# A nanobody against a bacterial cupin, substitution by substitution

Target, a bacterial cupin: MKTRRFFVKSEDVETLAFKWGSFKVTCSPEVNGASGFSAGIVEMQPDGGHDRHNHPGAEEIIYVLAGEGEQMVEDEDGNPVVSAVTAGCTIYVPESRYHYTVNTGKEPMRVFVVYSPAGSERELRKLPDCRIVPAGPAAR

Starting nanobody (VHH): QVQLVESGGGLVQAGGSLRLSCAASGFTVSDYLVAWYRQAPGKEREWVAAIYPATGVLKYADSVKGRFTISRDNAKNTVYLQMNSLKPEDTAVYYCYVDGKEEYWGQGTQVTVSA

The predicted pose of the binder on its target:
């Protein structure tokens, strides 16, 4: 829906829910008509995380909003480069580069992700274990 | 040359314990994500436990929490899996896995738990 062209609130969008956490796409062609990039909020439970993966053809920025984790990004030679990350950390993932994020704390970890170009945000919606929670005043 | 050598498997009665070892050469084990996987006959390989290099955080599959402990001895360049309170359903080939420049797998060690 394009009714939220410029300002998108949490209750405006659906939640993609998983055992490990959740994903809310807050900027994308489908959400608000954006085309050059997409963005959203990922929440990872303490016993959850994202295994090593990549986004073919896309760069990614991950900004840690809350919590603590460990981040890996492969360098140009395919070697893993790892760091502990906490709120305030910007993580750059070059185009198509393999990476993982794992929650290493006891509280939910929240990150803001940006994909450029748009498109990578659609992959989680396709997973068989994805539960879609519709948008609305009760959606947080 | 990167090499992973698992050992410590064997036959044990239910309720017993085993310690698996994964001795690494060709790289420093503490620099990488190291995990244990297992594969029972007729089943897909499943993740069991991992140790994360930057933080030292340990993660476990639900089926083994409280019974298995992953650890690392940096001086010996070796990762361990201490398996306690073993059950027949733990019967599998256990593999050491390292997420390095490439995915590296050991040859596996058989664990058999009898009733």
């Amino acid at each position: 829906m394009k009714t939220r062209r410029f300002f998108v609130k949490s209750e405006d969008v659906e939640t993609l829910a998983f055992k490990w956490g959740s994903f809310k796409v807050t900027c994308s062609p489908e959400v608000n008509g954006a085309s050059g990039f997409s963005a959203g909020i990922v929440e990872m439970q303490p016993d959850g995380g994202h295994d090593r993966h990549n986004h073919p053809g896309a760069e990614e920025i991950i900004y840690v909003l809350a919590g603590e984790g460990e981040q890996m990004v492969e360098d140009e030679d395919g070697n893993p480069v790892v760091s502990a990350v906490t709120a305030g950390c910007t993580i750059y993932v070059p185009e198509s580069r393999y990476h993982y994020t794992v929650n290493t704390g006891k509280e939910p970890m929240r990150v803001f992700v940006v994909y450029s170009p748009a498109g990578s945000e659609r992959e989680l919606r396709k997973l068989p274990d994805c539960r879609i929670v519709p948008a609305g005043p009760a959606a947080r | 040359q990167v090499q992973l050598v698992e050992s410590g498997g064997g036959l044990v009665q239910a309720g017993g314990s085993l310690r698996l070892s994964c001795a690494a050469s060709g790289f420093t084990v503490s620099d990488y994500l190291v995990a244990w996987y297992r594969q029972a006959p007729g089943k897909e390989r499943e993740w069991v436990a991992a140790i994360y290099p930057a933080t030292g955080v340990l993660k476990y599959a639900d089926s083994v929490k409280g019974r298995f402990t992953i650890s690392r001895d940096n001086a010996k360049n070796t990762v361990y899996l201490q398996m306690n309170s073993l059950k027949p359903e733990d019967t599998a080939v256990y593999y050491c896995y390292v997420d390095g420049k490439e995915e590296y797998w050991g040859q596996g060690t058989q664990v058999t738990v009898s009733a």

The site consists mostly of β-strand residues of the target, including Glu70, Glu74, Asn79, Pro80, Val82 to Ala84, Tyr100, Val102 and Asn103. Target loops add Pro46, Asp47, Asp51, Arg52 and Thr104. The starting binder meets this surface mainly through CDR2, its second antigen-binding loop. Elsewhere, its CDR1 Tyr32 rests on target Pro80, its CDR3 Lys101 lies against target Asn79, and its framework Asp62 pairs with target Lys19.

Numbering is sequential along each chain and follows no antibody scheme. All structures and outcomes here are computed predictions, with no binding measurements behind them. Each mutant is built on and compared with the reference, the best design so far.

## CDR2 and CDR1 at the strand surface

In terms of predicted binding, Pro53Gly is a step backward from the starting design. In the reference, CDR2 Pro53 sits against target Glu70 and Val82, whereas the mutant has no reliable placement on the target. Glycine removes both the ring's packing surface and its restraint on the backbone, and either loss could matter.

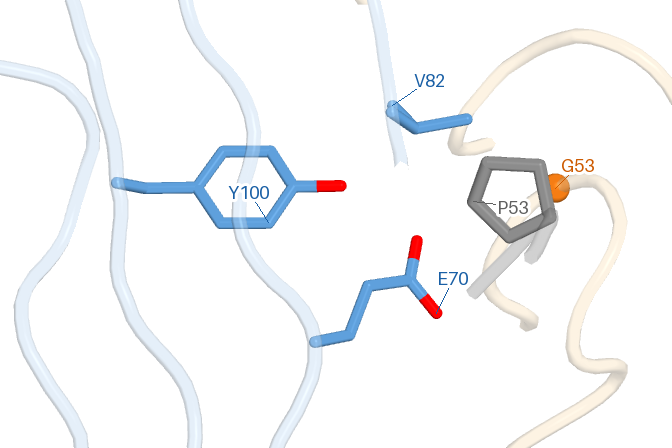
Pro53Gly overlaid on the reference pose, with the old side chain gray, the new residue orange, and target Glu70, Val82 and Tyr100 blue. In every panel, a dashed line is a polar contact in that particular model; the description keeps to bonds found in a majority of the models.

With Leu33Lys + Ala54Val in place, the binder is predicted to bind better. In CDR1, Leu33 only grazes target Tyr100, while the positively charged Lys33 forms a salt bridge with target Asp51. In CDR2, Val54 keeps alanine's backbone hydrogen bond to target Glu70 and its contact with Val82, but no longer packs against Glu70 or Ser83. The new charge pair is an attractive explanation, although neither substitution is tested alone. Both are carried into the new reference.

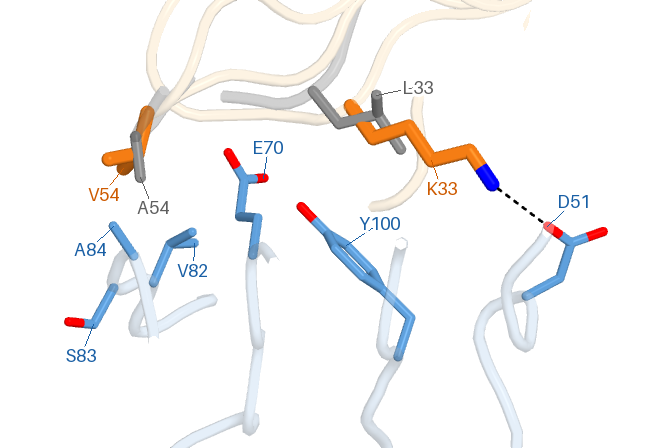
Leu33Lys + Ala54Val with target Asp51, Glu70, Val82, Ser83 and Tyr100.

Thr55Val seems to diminish predicted affinity sharply. CDR2 Thr55 hydrogen-bonds to target Glu70 through both backbone and side chain, and leans on target Thr104. Valine has nearly the same shape, with a methyl in place of the hydroxyl, yet the mutant cannot be placed with confidence. This suggests that the hydroxyl's bond to the carboxylate matters.

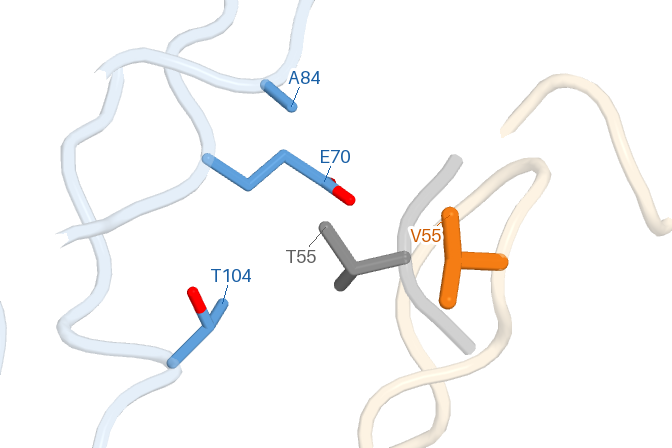
Thr55Val overlaid on the reference pose, beside target Glu70, Ala84 and Thr104.

With Tyr52Pro + Val54Tyr, the design is expected to rank far below the reference as a binder. In the reference CDR2, Tyr52 lies against target Glu70, Tyr100 and Val102, and Val54 against target Val82. No dependable complex emerges for the mutant. Proline removes an aromatic surface and constrains the backbone, while tyrosine may crowd position 54, but this pair cannot separate the effects.

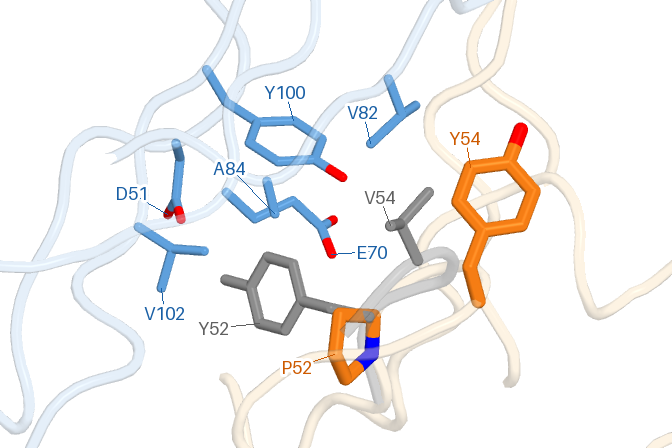
Tyr52Pro + Val54Tyr overlaid on the reference pose, with target Glu70, Val82, Tyr100 and Val102.

As I read the prediction, Thr55Asn is a large loss for binding. The mutant's pose is too uncertain to show what replaces threonine's bonds to target Glu70. Asparagine can also donate hydrogen bonds, so polarity alone appears insufficient. Taken with valine, it suggests that this position needs a donor with threonine's reach and shape.

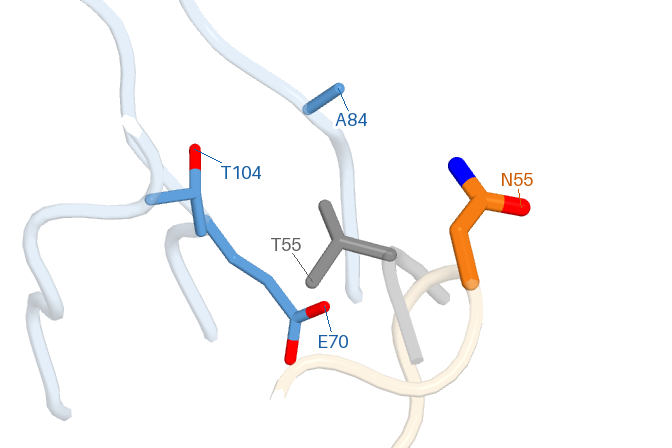
Thr55Asn overlaid on the reference pose, near target Glu70, Ala84 and Thr104.

For the Tyr52Asn mutant, the modelled interface binds far worse, and the binder finds no convincing orientation. A short amide probably cannot cover the surface that the tyrosine ring covers on target Glu70, Tyr100 and Val102.

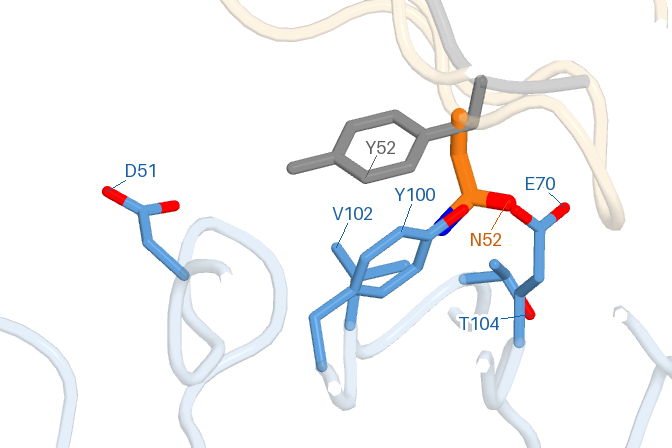
Tyr52Asn overlaid on the reference pose, with target Asp51, Glu70, Tyr100 and Val102.

## CDR2 and the bordering target loops

In terms of computed binding, Lys59Ile is a step down from the reference. Lys59, at the end of CDR2, hydrogen-bonds to the backbone of target Pro46 and Asn103. Ile59 instead rests against target Asp47, and binder Val54 picks up packing with target Glu70. A long side chain ending in an amine suits backbone carbonyls, and the new packing apparently does not make up for losing it.

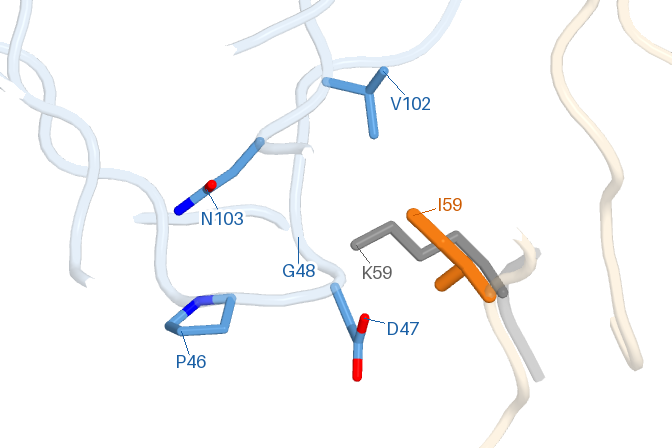
Lys59Ile with target Pro46, Asp47 and Asn103.

With Tyr52Pro alone, the binder is predicted to bind far worse. The ring that meets target Glu70, Tyr100 and Val102 is gone, and no trustworthy pose remains. This substitution is enough to produce a loss like that of Tyr52Pro + Val54Tyr, which leaves the effect of Val54Tyr unknown.

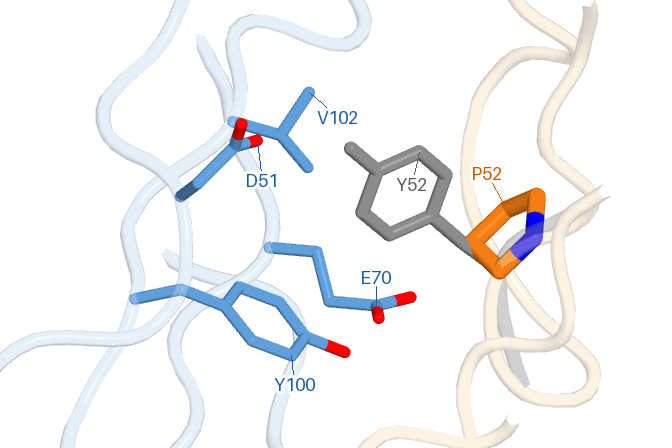
Tyr52Pro overlaid on the reference pose, beside target Glu70, Tyr100 and Val102.

Tyr52Lys + Lys59Gly seems to reduce modelled affinity greatly. The pair removes both the aromatic ring and the amine that reaches target Pro46 and Asn103, and the mutant's placement is unresolved. The loss resembles those of the other Tyr52 replacements, though the share due to each substitution is unknown.

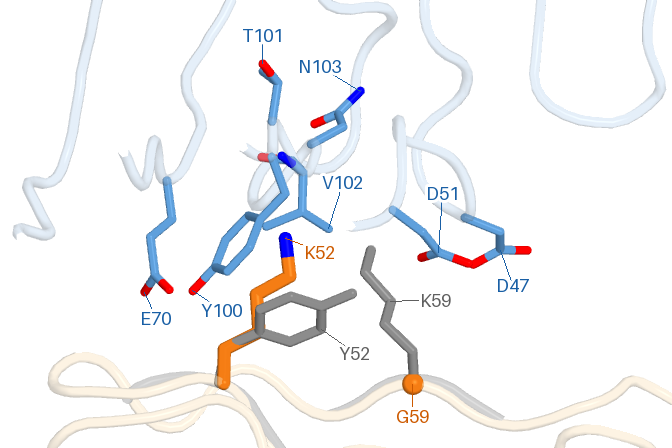
Tyr52Lys + Lys59Gly overlaid on the reference pose, with target Asp47, Glu70, Tyr100, Val102 and Asn103.

With Pro53Ala, the design is expected to rank below the reference as a binder. Ala53 still touches target Val82 and trades proline's packing on target Glu70 for a backbone hydrogen bond, while binder Val54 gains packing on that glutamate. Since glycine and alanine both fall short, proline may help by holding CDR2 in shape.

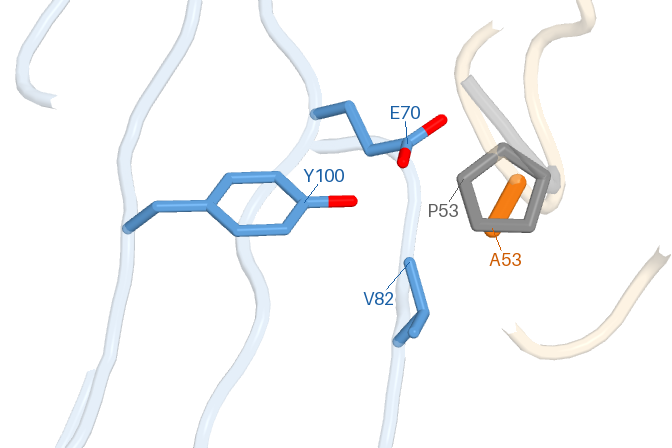
Pro53Ala with target Glu70, Val82 and Tyr100.

The way I see it, Val57Ala is a loss for predicted binding. Both residues contact target Thr104 from CDR2, although alanine offers less nonpolar surface. In the mutant, binder Val54 also packs against target Glu70, and binder Asp99 comes close to the similarly charged target Glu74. Thinner packing or that repulsion could be responsible.

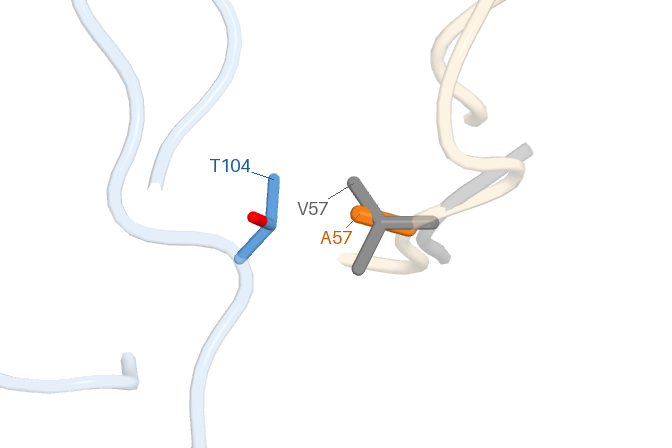
Val57Ala beside target Thr104.

## CDR1 behind the contact surface

For the Val34Met mutant, the interface is computed to bind better. Neither residue makes a persistent contact with the target, so contacts do not explain the gain. This position usually points into a nanobody's core, where methionine might alter how CDR1 is supported. Met34 joins Lys33 and Val54 in the reference.

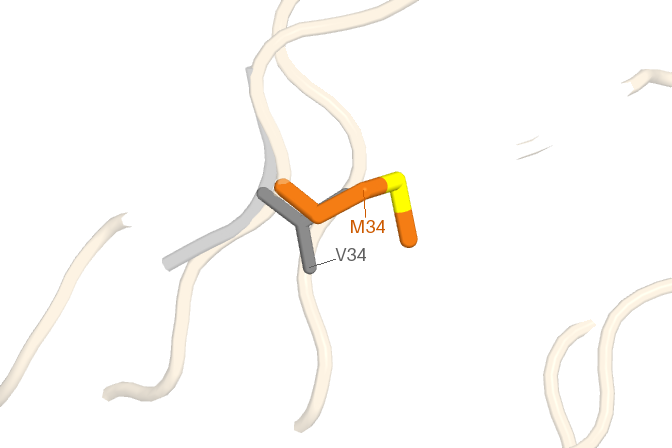
Val34Met, with no target residue near enough to be drawn.

## CDR3 and target Arg52

In terms of predicted binding, Gly100Ala is a step backward from the reference. The backbone of binder Gly100 hydrogen-bonds to target Arg52. Ala100 has no lasting target contact, although binder Asp99 now forms a salt bridge with that arginine. The added methyl may shift the loop, and a new salt bridge evidently does not guarantee a better prediction.

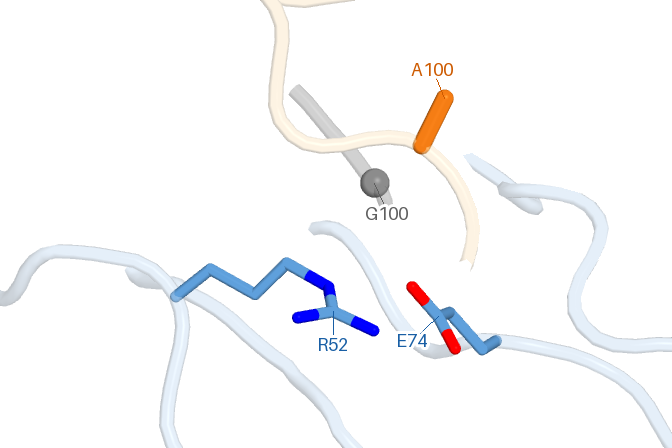
Gly100Ala with target Arg52 and Glu74.

With Asp99Thr in place, the binder is expected to bind worse. Binder Asp99 lies against target Arg52, whereas Thr99 hardly reaches it. Threonine also removes a negative charge beside the arginine, so both packing and electrostatic attraction may suffer.

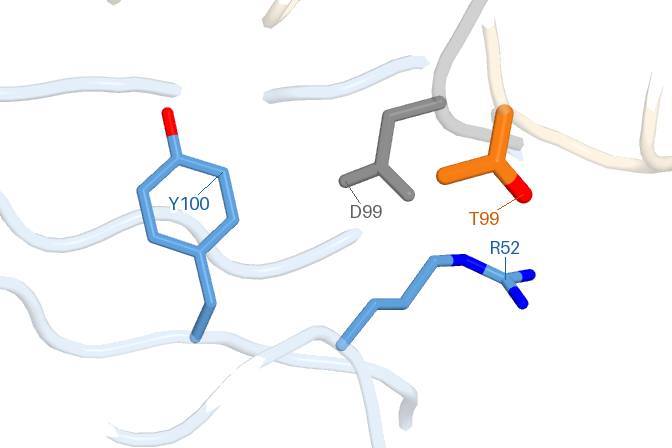
Asp99Thr with target Arg52 and Tyr100.

Gly100Ser seems to enhance predicted affinity, and it is kept. Binder Ser100 gives up glycine's backbone hydrogen bond and only brushes target Arg52 and Glu74. Alanine loses the same bond with the opposite outcome, so that bond cannot account for both results. A hydroxyl may suit these charged surroundings, but the contacts leave the gain unexplained.

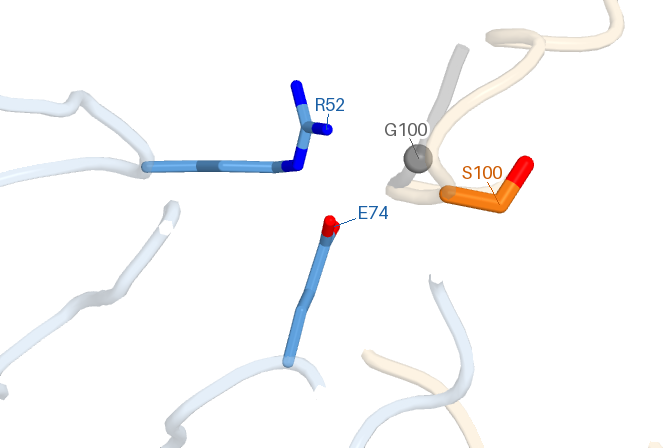
Gly100Ser with target Arg52 and Glu74.

## The whole interface

The best design is Leu33Lys + Val34Met + Ala54Val + Gly100Ser. It is predicted to bind far better than the start, with a confidently modelled interface.

Final nanobody: QVQLVESGGGLVQAGGSLRLSCAASGFTVSDYKMAWYRQAPGKEREWVAAIYPVTGVLKYADSVKGRFTISRDNAKNTVYLQMNSLKPEDTAVYYCYVDSKEEYWGQGTQVTVSA

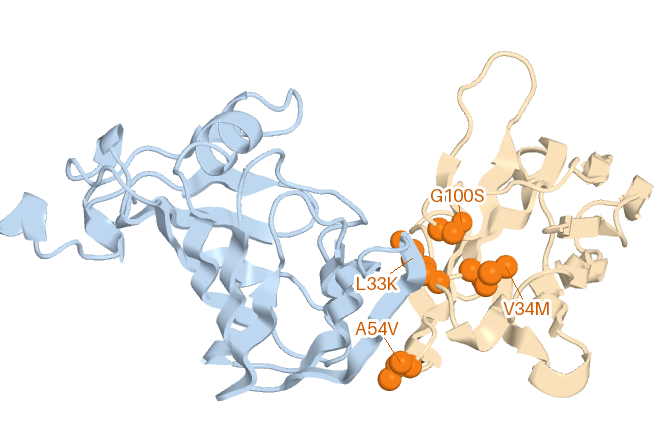
The final complex, with the target pale blue, the binder pale orange and the side chains that differ from the start as orange spheres.

The predictions favor an interface carried by the binder's CDR2. They depend most on the aromatic Tyr52, against target Glu70, Tyr100 and Val102, and on Thr55, with its hydroxyl bonded to target Glu70. They also prefer a rigid Pro53, a branched nonpolar Val57 on target Thr104, and a long donor, Lys59, reaching the target backbone.

Around that centre, they favor a positive Lys33 facing target Asp51 together with Val54 on target Val82, a pair tested only jointly. Methionine is preferred at binder position 34, despite making no steady contact. Near target Arg52, CDR3 fares best with the acidic Asp99 and the small, polar Ser100.

The changes to avoid, by these predictions, are above all replacing the binder's Tyr52 or Thr55, even with a threonine look-alike such as valine at 55. Loosening position 53, trimming 57, swapping the charged residues at 59 or 99 for the neutral ones tried, and placing alanine at 100 are also disfavored.